The target is a DUF1307 domain-containing protein from Bacillota, or possibly one domain of it. Its binding site combines nonpolar and polar side chains from strands, helices and loops. The binder is a 92-residue minibinder that meets this site mainly with its third helix.

Target sequence: MRKQILLISLLLLLSGCSKKAEAGISKTTCRGTLMDTFIETTMDSENQRISTQSIQLHTDYRTLGYNKQQAQACVKQYQKDYANIRGLTYQASVTDKEMKQLLVLKLTDIDTAQLKKLDFIQTLEDAVFDVHTAVIVYEQQGLTCSTKPAA

Starting binder: MAEKLEAAIAKFLRKLEKLLKKLDKAKADQLEEIKEELRSIWEEAAYSISEIIEEDDDDDDDDEDVLKDKLFFFANLANLIIYQRIRLKEAQ

Predicted structure:
Amino acid sequence: MRKQILLISLLLLLSGCSKKAEAGISKTTCRGTLMDTFIETTMDSENQRISTQSIQLHTDYRTLGYNKQQAQACVKQYQKDYANIRGLTYQASVTDKEMKQLLVLKLTDIDTAQLKKLDFIQTLEDAVFDVHTAVIVYEQQGLTCSTKPAA
Amino acid sequence: MAEKLEAAIAKFLRKLEKLLKKLDKAKADQLEEIKEELRSIWEEAAYSISEIIEEDDDDDDDDEDVLKDKLFFFANLANLIIYQRIRLKEAQ
Repeated sequence: MRKQILLISLLLLLSGCSKKAEAGISKTTCRGTLMDTFIETTMDSENQRISTQSIQLHTDYRTLGYNKQQAQACVKQYQKDYANIRGLTYQASVTDKEMKQLLVLKLTDIDTAQLKKLDFIQTLEDAVFDVHTAVIVYEQQGLTCSTKPAA
Repeated sequence: MAEKLEAAIAKFLRKLEKLLKKLDKAKADQLEEIKEELRSIWEEAAYSISEIIEEDDDDDDDDEDVLKDKLFFFANLANLIIYQRIRLKEAQ
């Protein structure tokens, strides 16, 4: 048996004594439909401050009157525009049924100048990204939110 | 201050909804005007919220932080969808 397999088993035994002692770390997910687009956003927080927010969009482009080639061109333009932006990753796919987009914002790494370049994000300088405020806002927009302590 | 803020946010949500309806009917040559109107709506929102903060003669940064966060979270989903619609219309 390999040495790494033994270490993993030993770590699992030690972890069996570990409590959920990672209080202050949480994951909040809000989901629902906003302006005919299905949204799932997940916010990773430490002490209620969001460090990373992912935003997943599901767009039925055919119901909106567009074809697959238009959706593919849209995704291609996003991939080009969002390449090499600090604190942002963008991934997308287009199927016959929908366009899926995933944005991941590392809010601790992104600055105000980069947020302004992203066209879709408007902010006042020095926002703190409180997850409780995010939940209030997203629920007011009709999303459903739930929070779990991390692991 | 919370009531004024919620009224301001509701006003800007209504403006964004109207803009989205205008966008649904817009042709490609109207999209730059739509983008400019969107920027104007958010500039007005940021100004209005800043005025509400300044009228509250309370030097409590927590109140200001809540207002800044509210605007950010309103913007990051709504703007993302509106710009997506603009790019779908631009894609030919």

Every structure here is computed, and every verdict on binding is inferred from those structures, never measured. Each mutant is made from, and compared with, the best design so far, and only improvements are carried forward.

## Mutant 1: Asp65Val and Arg85Ser

In the binder's third helix, Asp65 touches target Val128, while Arg85 hydrogen-bonds to target Thr37 and the Met35 backbone and rests on Leu64. Would this pair count as affinity-maturing?

Prediction: No, affinity stays flat. Val65 still touches Val128, and Ser85 only grazes target Tyr66. A new hydrogen bond from binder Gln84 to Thr37 may offset the arginine's loss.

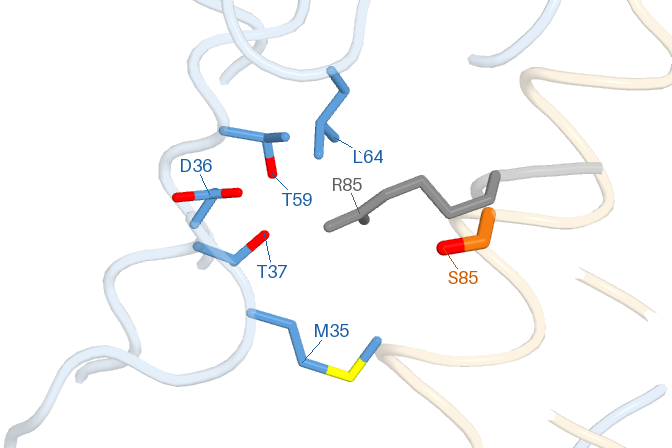
Arg85Ser near target Met35, Thr37 and Leu64, with the old side chain gray, the new one orange and target residues blue. Dashes in these pictures mark polar contacts in a single prediction; the text follows the consensus of the predictions, so the two can differ.

## Mutant 2: Asn76Thr

Midway along that helix, binder Asn76 hydrogen-bonds to target Gln53 and Tyr138. Will threonine let the binder engage more strongly?

Prediction: No, about as strongly. Thr76 gives up both bonds and leans on target Phe120, suggesting that those bonds contribute little net benefit.

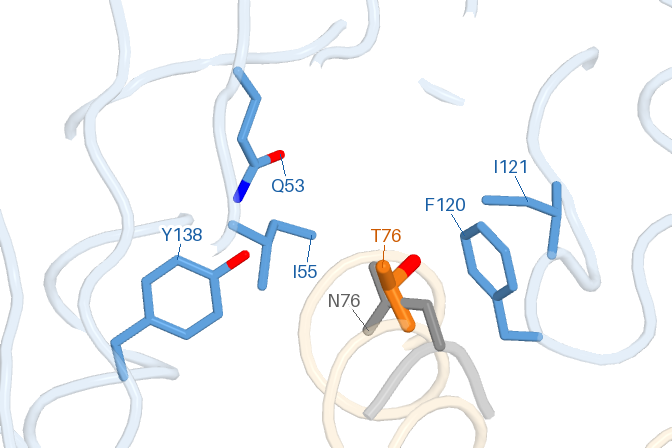
Asn76Thr beside target Gln53, Phe120 and Tyr138.

## Mutant 3: Asn76Tyr

The same asparagine, bonded to target Gln53 and Tyr138, now becomes a large aromatic residue. Is binding gained or reduced?

Prediction: Gained. Tyr76 keeps a hydrogen bond to Gln53 and reaches target Ile55, Leu105, Phe120 and Ile121. Its ring probably fills a hydrophobic space that asparagine and threonine are too small to occupy. This becomes the best design so far.

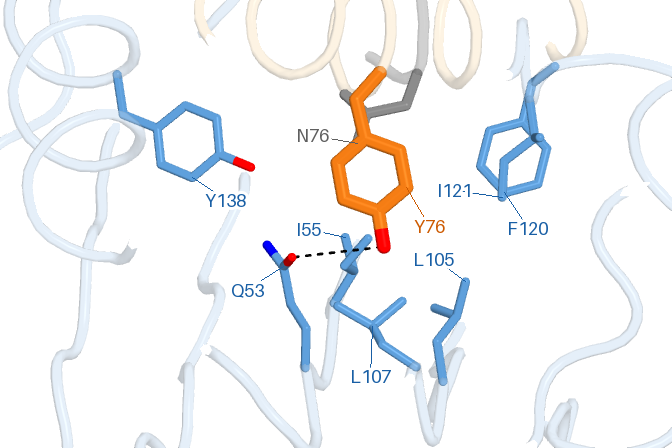
Asn76Tyr among target Gln53, Ile55, Leu105, Phe120 and Ile121.

## Mutant 4: Asp69Asn

Binder Asp69 hydrogen-bonds to the target backbone at Val128, Phe129 and Asp130, and touches Thr133. How does a neutral amide here affect recognition?

Prediction: Recognition improves. Asn69 retains only its hold on Val128, so contacts alone do not explain the gain. Removing a negative charge near target Asp126 and Asp130 may relieve repulsion. The mutation is carried forward.

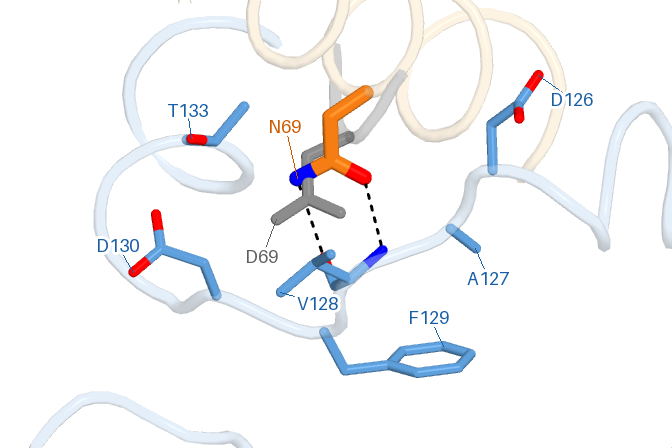
Asp69Asn by the target's Asp126 to Asp130 loop.

## Mutant 5: Phe73Ala and Ala75Gln

Binder Phe73 lies against target Ile50, Phe129, Thr133, Ala134, Val137 and Tyr138, while Ala75 just brushes Phe120 and Gln122. Weaker or stronger with both mutations?

Prediction: Stronger. Ala73 touches only target Val137, and Gln75 meets Leu124. The binder repositions, bringing Leu5, Glu6 and Ile9 of its first helix onto target Gln140. Shedding the bulky ring may allow this seating, but neither mutation can be credited alone. Both join the best design so far.

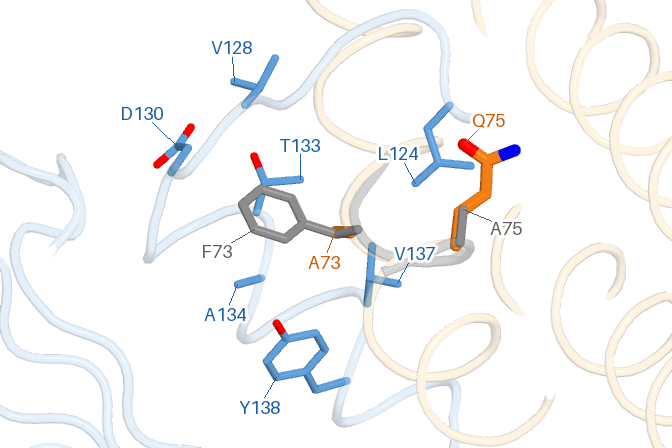
Phe73Ala and Ala75Gln with target Leu124, Thr133, Val137 and Tyr138.

## Mutant 6: Asp65Asn

Binder Asp65 now has no lasting contact with the target. Would removing its charge mature affinity?

Prediction: No, it erodes affinity. Asn65 makes no steady contact either, but the binder shifts and its first helix leaves target Gln140. Nothing local explains the shift.

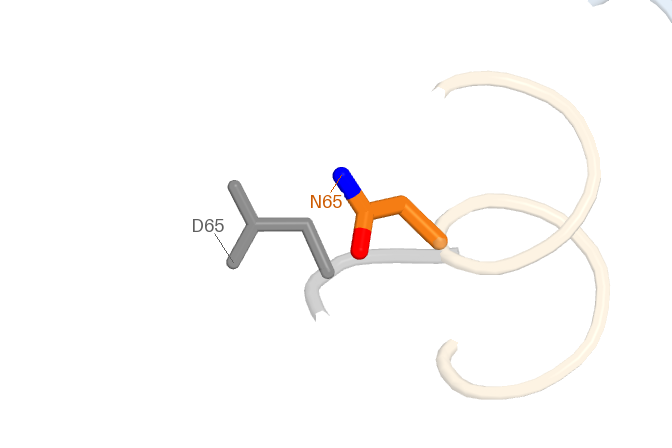
Asp65Asn, with the old binder laid onto the new pose and no target residue near enough to draw.

## Mutant 7: Phe74Leu and Ala91Gln

Binder Phe74 rests on target Gln141, with a backbone hydrogen bond. Ala91, in the binder's terminal loop, touches target Gln70 and Ala73. Will the pair strengthen engagement?

Prediction: No, the binder engages less strongly. Leu74 touches target Val137 and Gln141 without that bond, while Gln91 adds a backbone hydrogen bond with Gln70 and reaches Cys74. The binder moves off Gln140, and either mutation could be responsible.

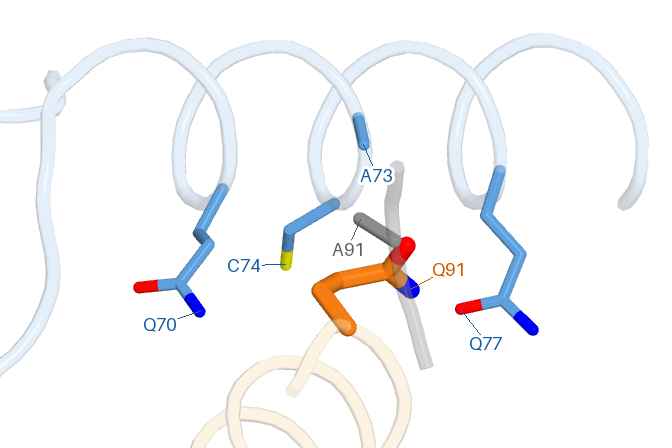
Ala91Gln beside target Gln70, Ala73 and Cys74.

## Mutant 8: Lys11Glu and Ala91Gln

Lys11, in the binder's first helix, has no steady target partner, and Ala91 sits against target Gln70 and Ala73. Is binding gained or reduced?

Prediction: Reduced. Glu11 finds no partner, Gln91 settles as before, and the binder again shifts away from target Gln140. Suspicion falls on the shared glutamine, though this pair cannot isolate it.

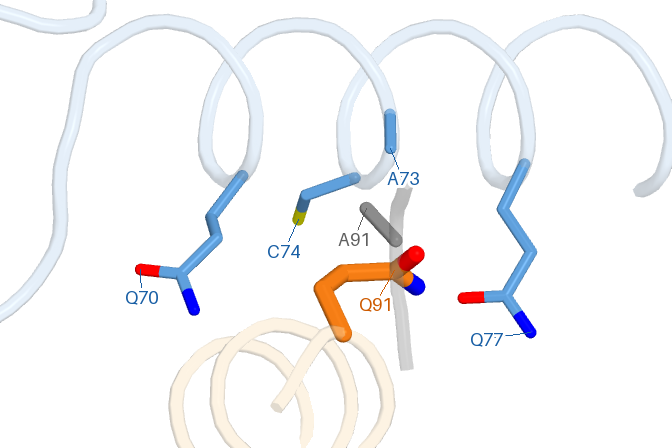
Ala91Gln near target Gln70, Ala73, Cys74 and Gln77.

## Mutant 9: Glu43Asp and Arg87Met

Glu43, in the binder's second helix, makes no steady target contact. Binder Arg87 lies on target Tyr78 and forms salt bridges with Asp81 and Asp119. What happens to recognition?

Prediction: It looks essentially the same. Asp43 stays out of contact, while Met87 lies against target Cys74, Gln77 and Tyr78. Nonpolar packing may compensate for the salt bridges, which are often worth little when exposed to water.

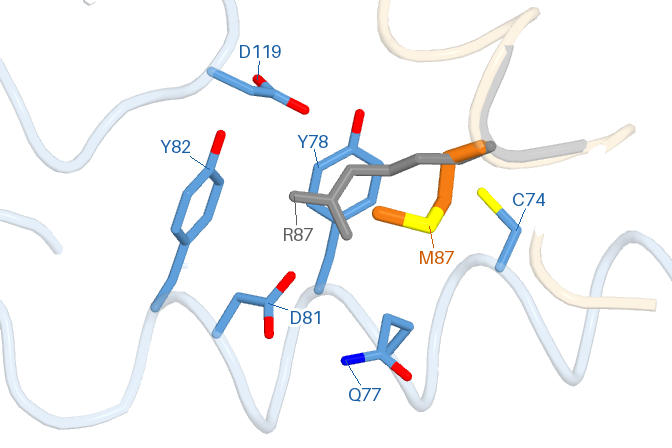
Arg87Met with target Cys74, Gln77, Tyr78, Asp81 and Asp119.

## Mutant 10: Arg87Lys and Ala91Asn

Again we start from binder Arg87, paired with target Asp81 and Asp119, and Ala91, touching target Gln70 and Ala73. Weaker or stronger with lysine and asparagine?

Prediction: Weaker. Lys87 preserves the salt bridges, and Asn91 trades target Gln70 for a hydrogen bond to Gln77. The pose changes, releasing Gln140. Since lysine keeps the old contacts, position 91 is the likelier cause.

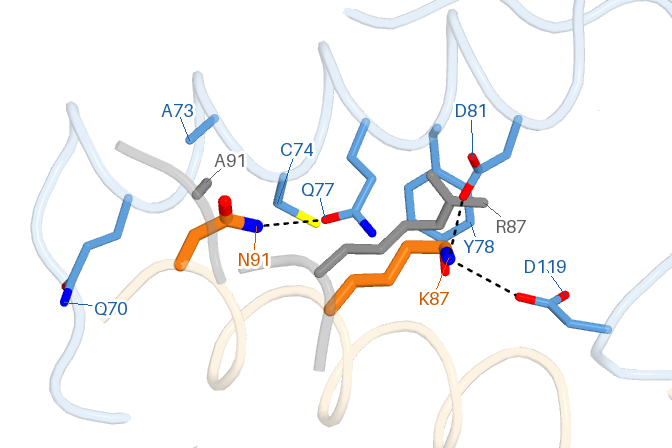
Arg87Lys and Ala91Asn with target Gln70, Gln77, Asp81 and Asp119.

## Mutant 11: Tyr83Asp

Late in the third helix, binder Tyr83 lies against target Asp119 and Phe120. Would aspartate be an affinity-maturing change?

Prediction: No, it erodes affinity severely. Asp83 hydrogen-bonds to target Tyr78 but puts a negative charge next to Asp119. Repulsion and the loss of aromatic packing probably both matter, and several first-helix contacts disappear too.

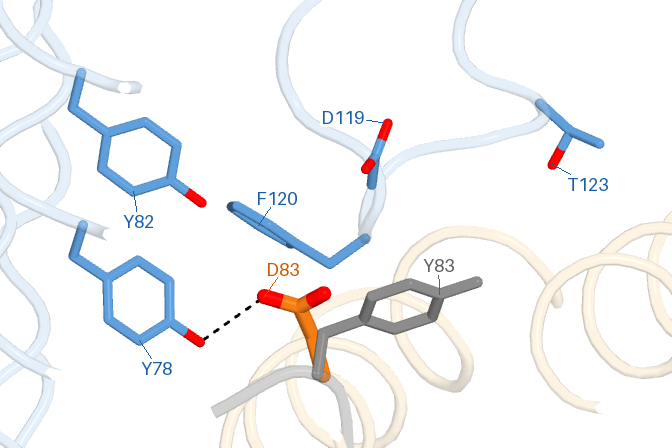
Tyr83Asp near target Tyr78, Asp119 and Phe120.

## Mutant 12: Glu6Leu and Tyr83Asp

Binder Glu6 touches target Gln140, and Tyr83 covers Asp119 and Phe120. Will replacing both let the binder engage more strongly?

Prediction: No, far less strongly. In a shifted pose, Leu6 meets target Leu14, while Asp83 still faces Asp119. Tyr83Asp alone suffices for a large predicted loss, and the leucine does not rescue it.

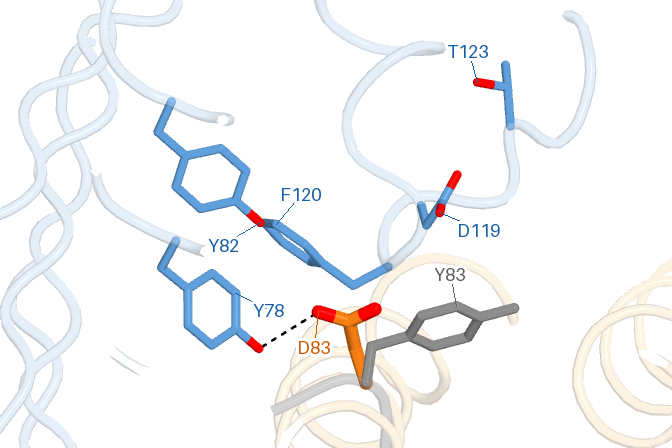
Tyr83Asp beside target Tyr78, Asp119 and Phe120.

## Mutant 13: Ala78Lys

Binder Ala78, in the third helix, nestles against target Met35. Is binding gained or reduced with lysine?

Prediction: Reduced. Lys78 still touches Met35, but the first helix loses target Gln140. A long, charged side chain may fit poorly at this nonpolar spot, which the first helix also approaches.

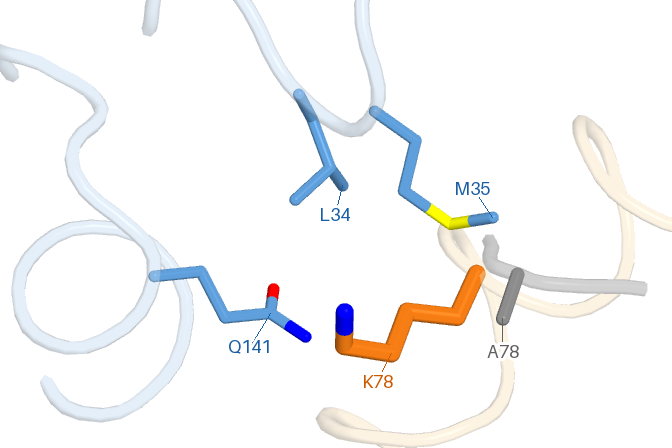
Ala78Lys near target Leu34, Met35 and Gln141.

## Mutant 14: Val66Leu

Binder Val66, early in the third helix, has no steady contact with the target. What does leucine do to recognition?

Prediction: Recognition suffers. Leu66 makes no lasting contact either, and the interface offers no explanation.

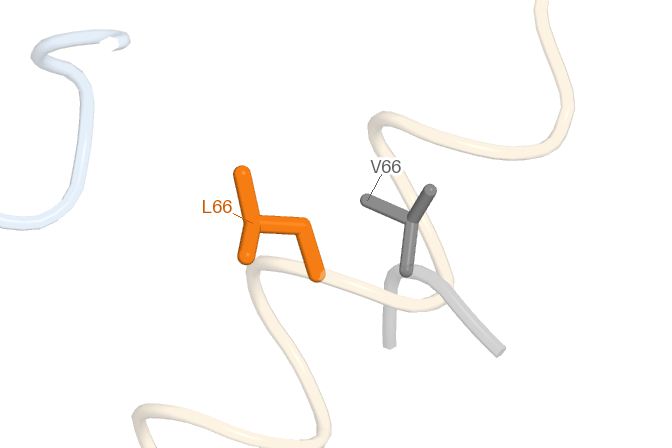
Val66Leu, with the old binder laid onto the new pose and no target residue within drawing range.

## Mutant 15: Ile82Met

Binder Ile82 is another neighbour of target Met35. Weaker or stronger with methionine?

Prediction: Neither. Met82 keeps the contact, so either hydrophobic side chain seems to serve.

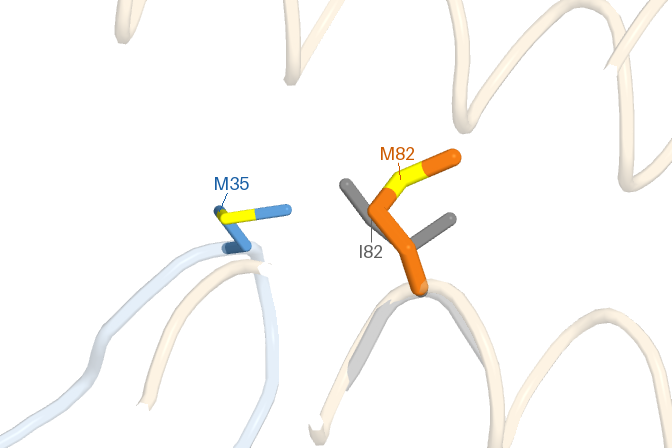
Ile82Met next to target Met35.

## Mutant 16: Ala91Gln

Binder Ala91, against target Gln70 and Ala73, now changes by itself. Would glutamine mature affinity?

Prediction: No, it erodes affinity. Gln91 adds hydrogen bonds with target Gln70 and Gln77, yet the binder shifts and its first helix abandons Gln140. This mutation could therefore account for mutants 7 and 8. Accommodating a larger amide here may cost more elsewhere than it earns locally.

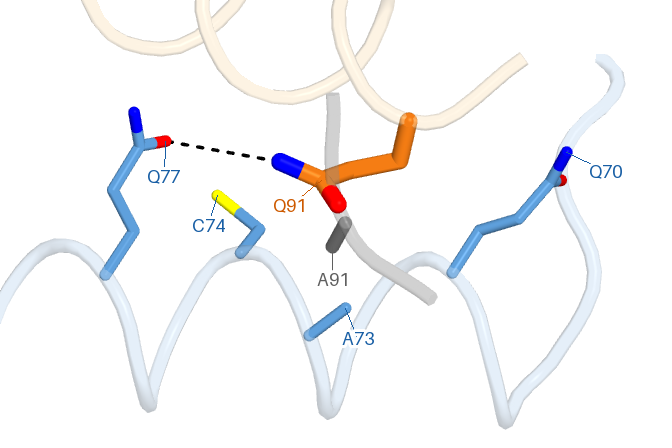
Ala91Gln with target Gln70, Ala73, Cys74 and Gln77.

## Mutant 17: Leu77Lys

At the centre of the interface, binder Leu77 sits against target Ile55 and Tyr138. Will lysine let the binder engage more strongly?

Prediction: No, much less strongly. Lys77 touches target Leu34, Ile39 and Tyr138 and hydrogen-bonds to Gln141, but the binder shifts off Gln140. The new bond probably cannot repay the cost of placing a charge among hydrophobic side chains.

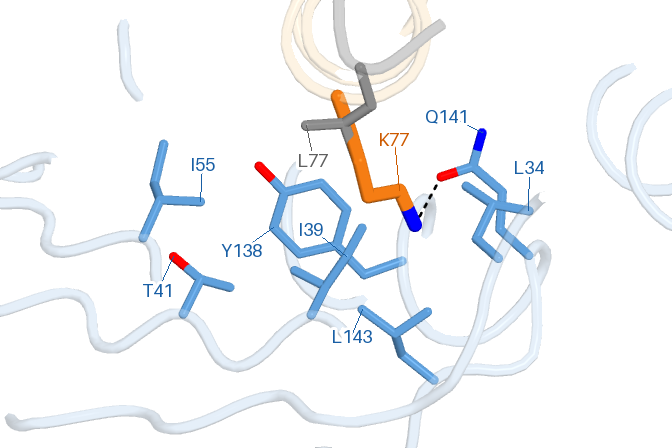
Leu77Lys amid target Leu34, Ile39, Ile55, Tyr138 and Gln141.

## What this target wants

The best design overall is mutant 5, carrying Asp69Asn, Phe73Ala, Ala75Gln and Asn76Tyr. It is predicted to bind far better than the starting design, with a confidently modelled interface.

Final binder: MAEKLEAAIAKFLRKLEKLLKKLDKAKADQLEEIKEELRSIWEEAAYSISEIIEEDDDDDDDDEDVLKNKLFAFQYLANLIIYQRIRLKEAQ

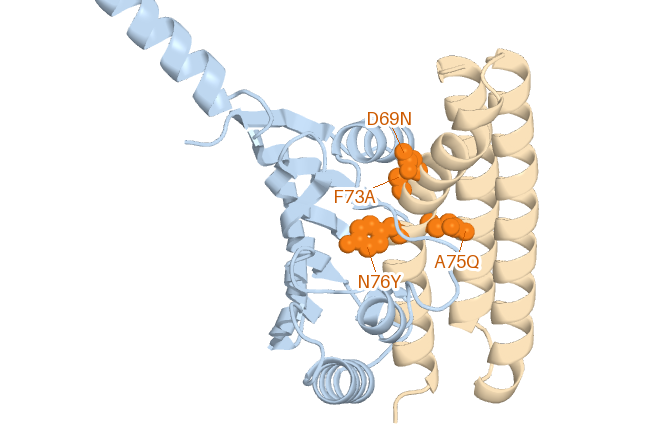
The whole final complex, with the target pale blue, the binder pale orange and the side chains that differ from the start as orange spheres.

The predictions favor a third helix with a hydrophobic centre. Binder Tyr76 reaches target Ile55, Phe120 and Ile121 while bonding to Gln53, Leu77 covers Ile55 and Tyr138, and Tyr83 lies on Asp119 and Phe120. Binder Phe72, Leu80, Ile81 and Leu88 extend this surface, and Gln84 bonds to target Thr59 and Gln101, though these positions go untested.

Around that centre, the predictions favor neutral asparagine at binder position 69, alanine at 73 together with glutamine at 75, and small alanines at 78 and 91. They also favor a first helix seated on target Met35 and Gln140, since most predicted losses give up Gln140 contacts. Position 82 accepts methionine, and the arginines at 85 and 87 appear replaceable in the pairs tried.

Above all, the predictions argue against lysine at binder position 77 and aspartate at 83. Larger amides at 91 also fare poorly, as do Asp65Asn and Val66Leu despite making no steady contact. An extra hydrogen bond is worth little in these models if it brings an ill-placed charge or unseats the binder.